Substitutions in a minibinder designed against interleukin-4

The target is interleukin-4: MGLTSQLLPPLFFLLACAGNFVHGHKCDITLQEIIKTLNSLTEQKTLCTELTVTDIFAASKNTTEKETFCRAATVLRQFYSHHEKDTRCLGATAQQFHRHKQLIRFLKRLDRNLWGLAGLNSCPVKEANQSTLENFLERLKTIMREKYSKCSS

The starting binder is: QLEELIASLDEDDKKLALYLEKKGFSVSEIRYILNWFNSDDFDEEEDEAFLKFFLSSFSKKKKKKKKQ

Co-folded model of the target and the binder:
Amino acid sequence: MGLTSQLLPPLFFLLACAGNFVHGHKCDITLQEIIKTLNSLTEQKTLCTELTVTDIFAASKNTTEKETFCRAATVLRQFYSHHEKDTRCLGATAQQFHRHKQLIRFLKRLDRNLWGLAGLNSCPVKEANQSTLENFLERLKTIMREKYSKCSS
Amino acid sequence: QLEELIASLDEDDKKLALYLEKKGFSVSEIRYILNWFNSDDFDEEEDEAFLKFFLSSFSKKKKKKKKQ
């Protein structure tokens, strides 16, 4: 009894670690971070989420999942590169200024994670249609949540 | 000193510096805010500390404007 109880904590720790690996291995950690970022982005409206971006989702053609992620990253990069220091977005209050920086920070994180998830070198964006950033992010959130439900069982 | 700072900045940073100057920030405050704004990957604690600084500074600018 006493000798076996000293061995159980190490064995239990190893089994717990193995269980955690198996459980967490079903969905890419990057996917979970993308969804967390999208939740933060869509919870609050900033001054410039009504500005428009290329609507890569409008075509509904059979583009690959990886191409969709790459194009989404490209569109977000174009947005924050253009608007990061747009004074119309900075607002009149300290809170509006800070919320715009948070928008840009989260868009940059989303770009990086989508780009990594896609694993492509380039993906031309040629669509002419536009949507608001707000609608774009909501659509992207729906897509990523659906992907998460498939991998999380 | 503001003219010297502005001359050293790229186009986008100039726009931000002028916005902050209109809000009443000093040159040293503008330099600090630009450095913070241009930094990526801040954690939430650093962002909250900046917000507390920025709110406090914004309140001081309001008091200055009322006295003037």
């Amino acid at each position: 009894m006493g000798l076996t109880s000293q061995l159980l904590p190490p064995l239990f720790f190893l089994l717990a670690c193995a269980g955690n690996f198996v459980h967490g291995h079903k969905c890419d950690i990057t996917l979970q971070e993308i969804i967390k970022t999208l939740n933060s982005l869509t919870e609050q409206k900033t001054l410039c989420t009504e500005l428009t971006v290329t609507d890569i989702f409008a075509a509904s053609k059979n583009t690959t999942e990886k191409e969709t992620f790459c194009r989404a990253a490209t569109v977000l990069r174009q947005f924050y590169s253009h608007h990061e220091k747009d004074t119309r977005c900075l607002g009149a209050t300290a809170q509006q200024f800070h919320r715009h920086k948070q928008l840009i920070r989260f868009l940059k994180r989303l770009d990086r994670n989508l780009w990594g998830l896609a694993g492509l070198n380039s993906c031309p964006v040629k669509e002419a249609n536009q949507s608001t950033l707000e609608n774009f992010l909501e659509r992207l959130k729906t897509i990523m949540r659906e992907k998460y439900s498939k991998c999380s069982s | 000193q503001l003219e010297e700072l502005i001359a050293s900045l790229d186009e986008d940073d100039k726009k931000l510096a002028l916005y902050l100057e209109k809000k009443g920030f000093s040159v040293s405050e503008i330099r600090y805010i630009l450095n913070w704004f241009n930094s990526d990957d801040f954690d939430e604690e650093e962002d909250e500390a900046f917000l507390k600084f920025f709110l406090s500074s914004f309140s001081k600018k309001k008091k200055k404007k009322k006295k003037q």

Nothing here has been tested at the bench, and all structures and effects on binding are computed predictions.

1. The first candidate carries Leu16Ile + Lys62Leu. In the binder's second helix, Leu16 rests against target Lys85 and Phe97, while Lys62, in the fourth helix, has no lasting contact. The modelled interaction gets stronger, and both substitutions are kept. Ile16 retains only Lys85, and binder Trp36 gains target Arg105, although binder Tyr19, Ser39 and Phe50 lose contacts. The β-branched isoleucine may shift how the helices settle, but neither substitution is tested alone.

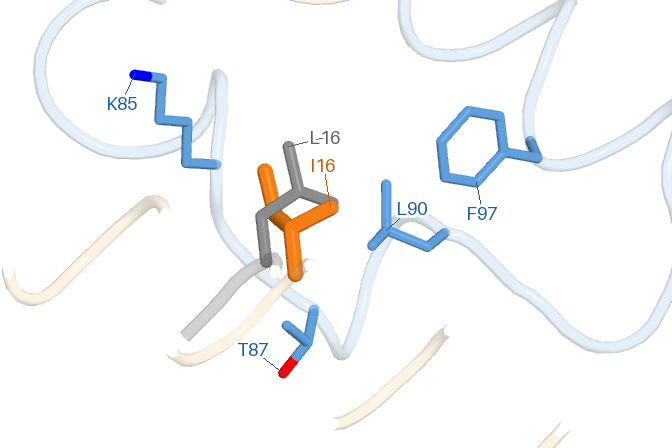
Leu16Ile is shown with the old side chain in gray, the new one in orange, and target Lys85, Thr87, Leu90 and Phe97 in blue. These views use one predicted model apiece and draw its polar contacts as dashes; the text counts only contacts that most of the models share.

2. Asp10Ser + Phe54Trp changes a loop aspartate that grazes target Lys85 and a fourth-helix ring lying on target Ala94 and Phe97. This candidate underperforms the best design so far in silico and is dropped. Trp54 keeps both partners and adds target Thr93, but binder Trp36 and Ser39 lose their backbone hydrogen bonds with target Arg105. The larger ring may displace the binder, though the serine could also contribute.

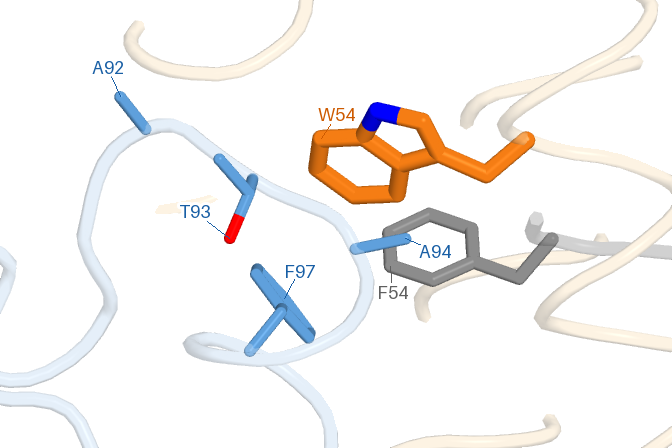
Phe54Trp is shown with target Ala92, Thr93, Ala94 and Phe97.

3. Asp47Asn removes the charge from a fourth-helix residue that forms a salt bridge with target Arg105. Computed binding goes down sharply, so Asp47 stays. The candidate cannot be placed reliably on the target. Because asparagine is nearly the same size and shape as aspartate, the negative charge is probably what matters here.

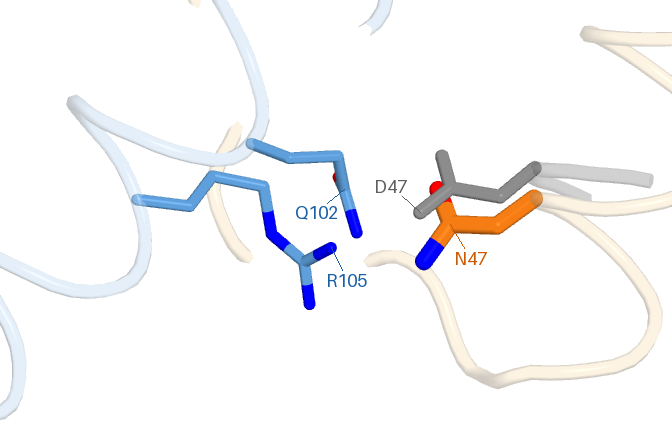
Asp47Asn is shown with target Gln102 and Arg105.

4. Trp36Tyr + Phe58Asp replaces two aromatic residues. Trp36, in the third helix, lies against target Phe97, His98, Lys101 and Arg105, and Phe58, in the fourth, covers target Ala92, Thr93 and Ala94. The pair is expected to enhance affinity and is carried forward. Tyr36 hydrogen-bonds to His98 and meets Lys101 through packing and a backbone hydrogen bond, while Asp58 has no steady partner. Nearby packing rearranges, bringing binder Ile16 onto target Leu90 and binder Leu20 onto Phe97. A smaller ring with a hydroxyl may suit the polar histidine, although its effect cannot be separated from that of Asp58.

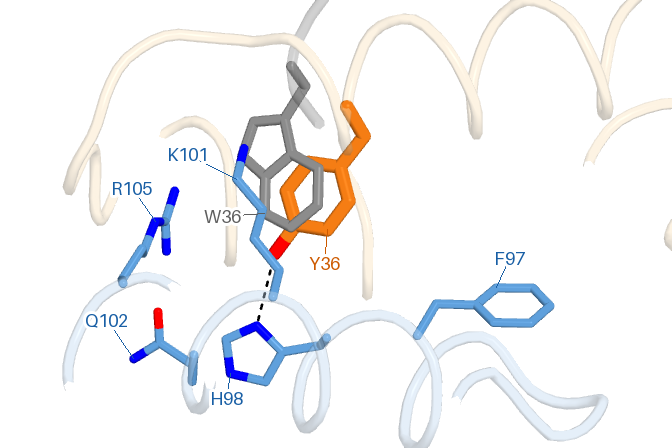
Trp36Tyr is shown with target Phe97, His98, Lys101, Gln102 and Arg105.

5. Phe42His + Glu46Lys alters a loop ring resting on target Arg105, Phe106 and Arg109, and a fourth-helix glutamate that only brushes target Lys101 and Arg105. Computed binding is about the same, and neither is adopted. His42 just reaches Arg109, and Lys46 makes no lasting contact. The packing of Phe42 therefore seems to contribute little.

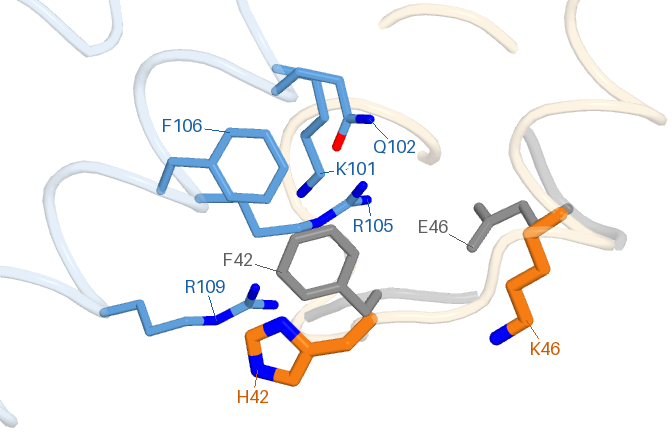
Phe42His + Glu46Lys is shown with target Lys101, Gln102, Arg105, Phe106 and Arg109.

6. Phe37Leu shrinks a third-helix side chain that touches target Leu90, Phe97 and Lys101. The substitution is predicted to stabilize the complex and joins the best design so far. Leu37 keeps the two hydrophobic partners and releases Lys101, which now forms a salt bridge with binder Glu46. Binder Tyr36 also settles against target His98. Leucine plausibly fills the nonpolar patch while leaving the lysine room to pair with an acid.

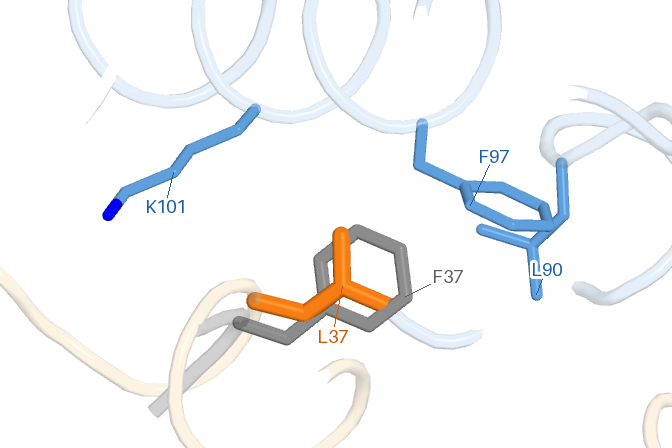
Phe37Leu is shown with target Leu90, Phe97 and Lys101.

7. In Phe42Glu + Lys66Ala, the loop ring lying on target Arg105 and Phe106 becomes an acid, and a fourth-helix lysine with no steady partner is shortened. The modelled interaction holds level, and the pair is set aside. Glu42 still touches Arg105 and forms a salt bridge with target Arg109, which may offset the lost aromatic contact.

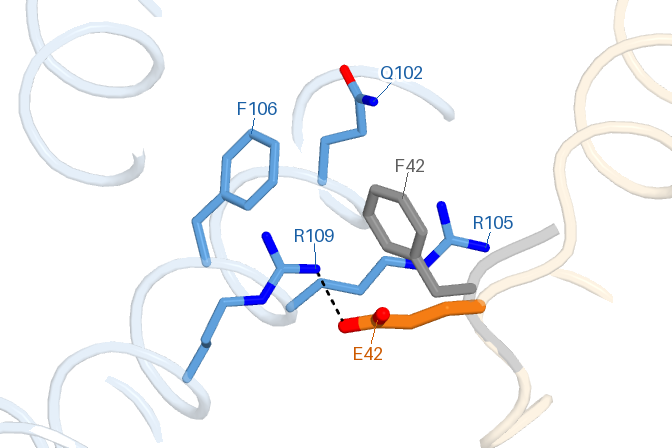
Phe42Glu is shown with target Gln102, Arg105, Phe106 and Arg109.

8. Phe50Trp enlarges a fourth-helix ring seated on target Ala94 and Phe97. The modelled interaction gets much weaker, and Phe50 is retained. Trp50 finds no stable contact, binder Leu37 leaves Phe97, and binder Asp41 and Phe42 leave target Arg105. New contacts from binder Glu44 and Glu48 evidently do not compensate. The indole is probably too bulky for this site and unsettles its neighbours.

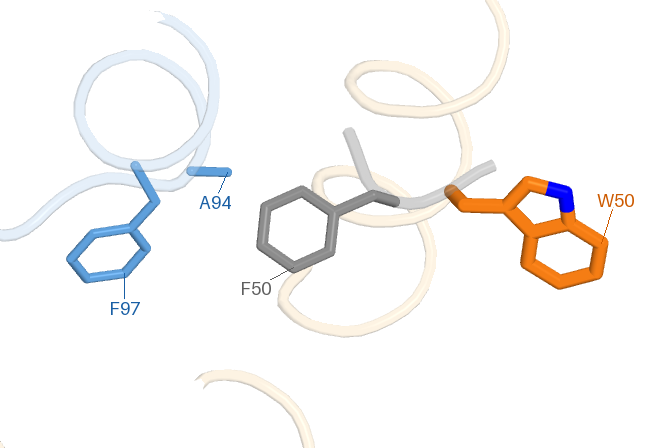
Phe50Trp is shown with target Ala94 and Phe97.

9. Asp41Thr + Asp43Ser neutralizes two loop acids. Asp41 has a backbone hydrogen bond with target Arg105, which Asp43 only skims. No appreciable change in affinity is expected, and both aspartates stay. Thr41 makes its backbone hydrogen bond with target Lys101 instead, and Ser43 has no regular partner. Neither charge appears essential, perhaps because neither was in a salt bridge.

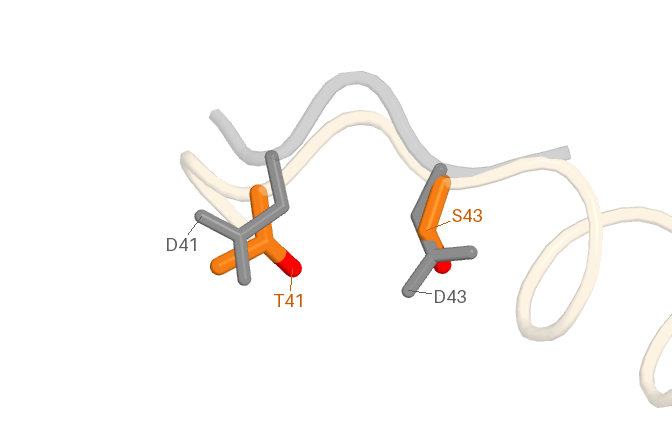
Asp41Thr + Asp43Ser is shown on the binder alone.

10. Ser39Gly removes a small loop side chain in marginal contact with target Lys101. In silico, the candidate roughly ties with the best design so far, and it is not kept. Gly39 touches Lys101 just as lightly, suggesting that the serine hydroxyl does little.

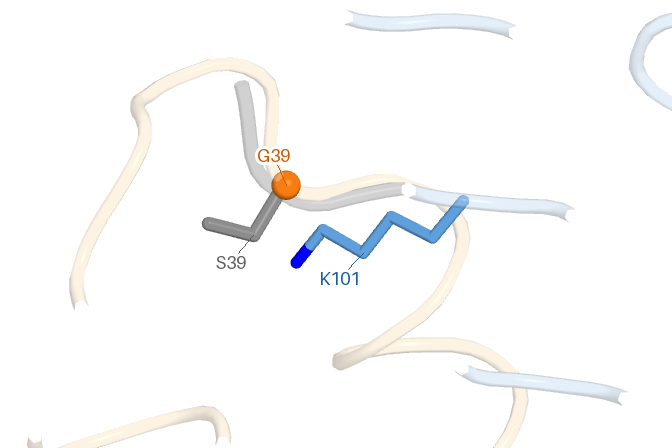
Ser39Gly is shown with target Lys101.

11. Leu37Arg + Asn38Leu changes neighbours in the third helix, where Leu37 sits on target Leu90 and Phe97 and Asn38 hydrogen-bonds to target Lys85. The pair is predicted to destabilize the complex severely and is discarded. No dependable bound arrangement emerges. Placing a charge on a hydrophobic patch and removing a hydrogen-bonding amide could each be costly, and their shares are unknown.

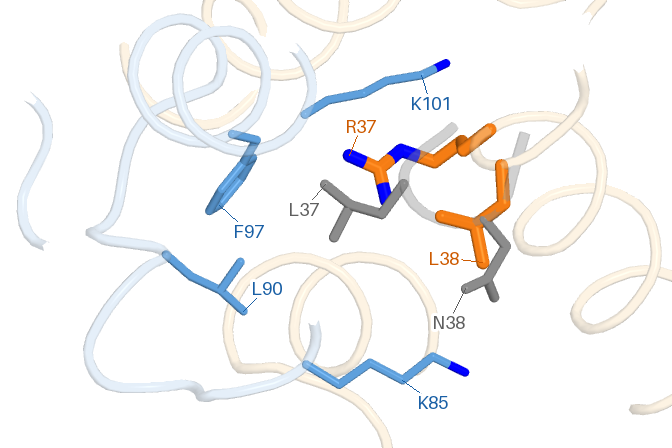
Leu37Arg + Asn38Leu is laid onto the earlier design's pose, with target Lys85, Leu90, Phe97 and Lys101.

12. Tyr36Gln + Phe42Trp replaces the tyrosine that engages target His98 and Lys101 and enlarges the loop ring on target Arg105 and Phe106. This is expected to reduce affinity greatly, so neither is retained. The binder's placement becomes too uncertain for contacts to be read. Position 42 has tolerated histidine and glutamate, making loss of the ring at 36 the likelier cause, although the bulk of tryptophan cannot be excluded.

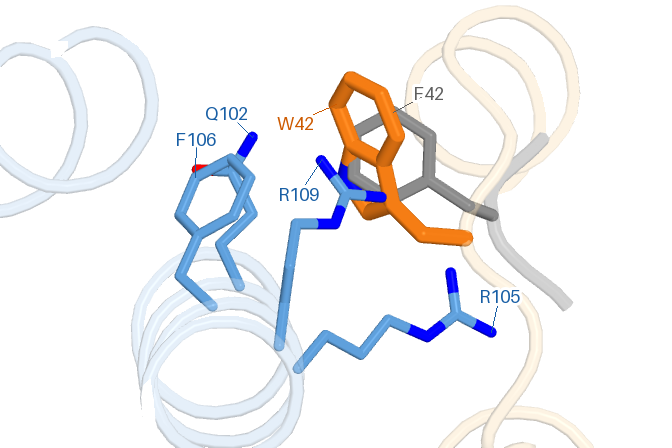
Phe42Trp is shown with target Gln102, Arg105, Phe106 and Arg109.

13. Asp10Ser + Phe42Glu combines two loop substitutions, at an aspartate that grazes target Lys85 and at the ring on target Arg105 and Phe106. Computed binding hardly moves, and the best design so far stands. Ser10 has no steady contact, Glu42 again pairs with target Arg109, and binder Tyr36 loses its packing against target His98. The apparent tolerance of serine points to Phe54Trp as the more probable liability in candidate 2.

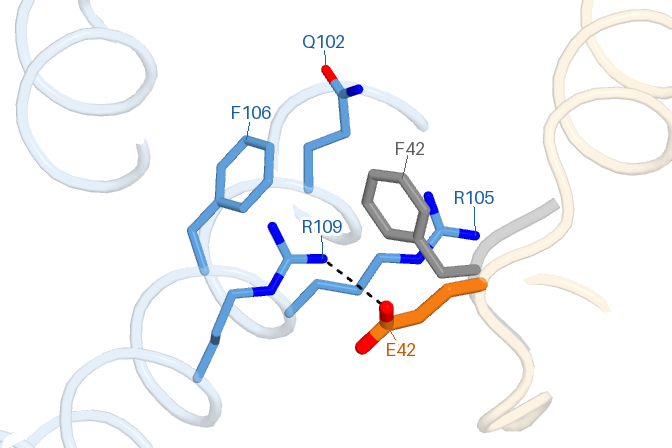
Phe42Glu appears beside target Gln102, Arg105, Phe106 and Arg109.

14. Asp43Ser + Lys61Arg changes the loop acid that skims target Arg105 and a fourth-helix lysine without a lasting partner. The predicted stability of the complex is essentially unaltered, and neither is adopted. Ser43 makes no steady contact, Arg61 brushes target Ala92, and binder Asp58 comes against target Thr93. These contacts are probably too peripheral to matter.

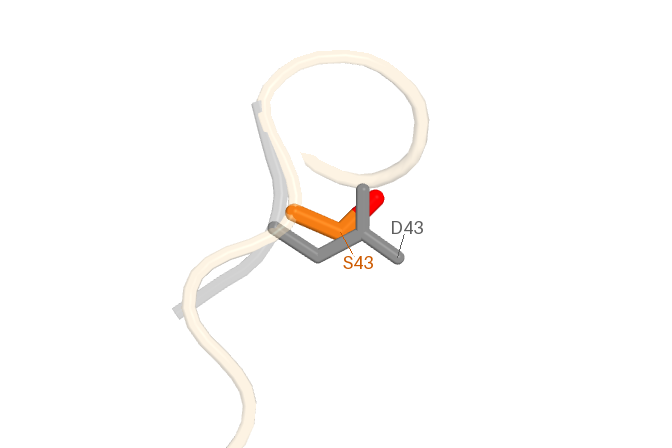
Asp43Ser is shown on the binder alone.

15. Phe42Glu + Leu55Glu puts acids in place of the ring on target Arg105 and Phe106 and a fourth-helix leucine that now has no steady contact. The candidate performs on a par with the best design so far in silico and is set aside. Glu42 again touches Arg105 and bridges to target Arg109, while Glu55 stays unengaged. Trading aromatic packing for an ion pair once more looks like an even exchange.

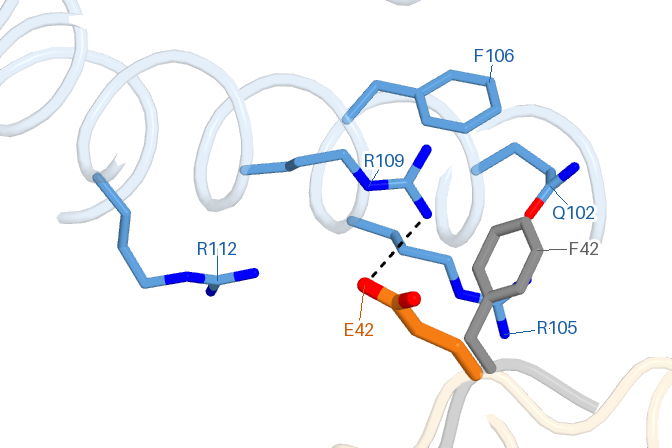
Phe42Glu is shown with target Gln102, Arg105, Phe106, Arg109 and Arg112.

16. Leu55Glu alone changes the same unengaged leucine. The modelled interaction is about as strong as before, and Leu55 remains. Glu55 finds no partner, which probably explains why its charge is tolerated. Comparison with candidate 15 also implies that Phe42Glu is itself roughly neutral.

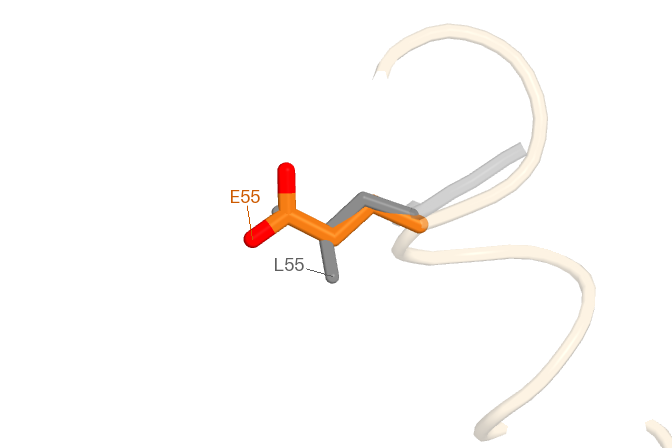
Leu55Glu is shown on the binder alone.

17. Asp12Glu + Glu46Leu lengthens a second-helix acid lying against target Lys85 and removes the glutamate paired with target Lys101. Computed binding goes down steeply, and the candidate is dropped. Glu12 gains a salt bridge with Lys85, but Leu46 has no lasting contact. Binder Tyr19 leaves target Leu90, binder Leu37 leaves target Phe97, and a backbone hydrogen bond with Lys101 passes from binder Tyr36 to Leu37. Losing the Glu46 bridge is a plausible cause, since the tolerated Glu46Lys of candidate 5 came before that bridge formed, but Glu12 may share the blame.

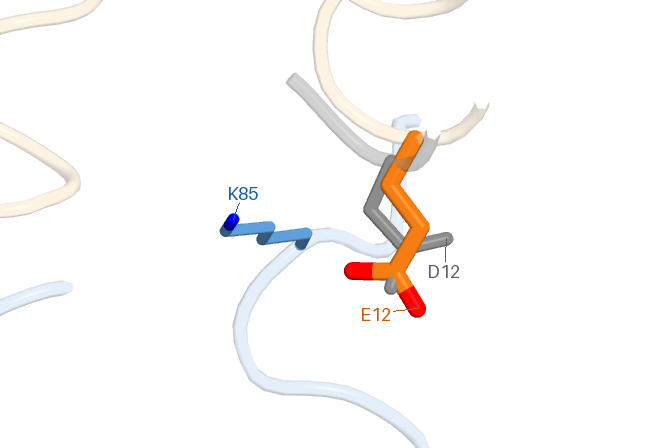
Asp12Glu is shown with target Lys85.

The best design overall is candidate 6, which carries Leu16Ile + Trp36Tyr + Phe37Leu + Phe58Asp + Lys62Leu. It far outperforms the starting binder in silico, and its interface is predicted with confidence.

Its sequence is: QLEELIASLDEDDKKIALYLEKKGFSVSEIRYILNYLNSDDFDEEEDEAFLKFFLSSDSKKLKKKKKQ

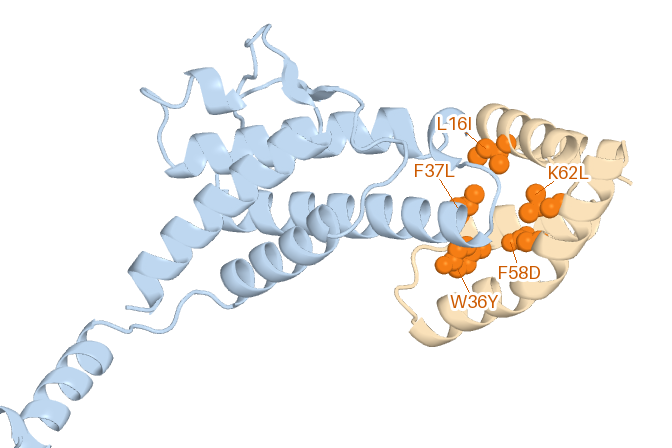
The final complex has the target in pale blue and the binder in pale orange, with side chains that differ from the start as orange spheres.

Against interleukin-4, the predictions favor a closely fitted hydrophobic centre bordered by polar and acidic groups. Binder Ile16, Tyr19, Leu20, Phe25, Ile33, Leu37, Phe50, Leu51 and Phe54 cover the patch formed by target Leu90, Ala94 and Phe97. Moderate size is favored there, with leucine preferred to phenylalanine at 37, and phenylalanine to tryptophan at 50 and probably at 54. Position 36 appears to want an aromatic ring, with tyrosine also offering a hydrogen bond to target His98.

Around this centre, binder Asp13, Asp40, Glu46 and Asp47 pair with target Lys85, Lys108, Lys101 and Arg105, respectively, and binder Asn38 hydrogen-bonds to Lys85. The case for an acid is clearest at 47 and suggestive at 46, while 13 and 40 are untested. Binder positions 39, 41, 43 and 55 accept the substitutions tried, and 42 accepts histidine or glutamate, all without predicted gain. The predictions argue against enlarging the central rings, neutralizing the acid at 47 and, less certainly, removing the paired acid at 46 or placing a charge on the hydrophobic patch.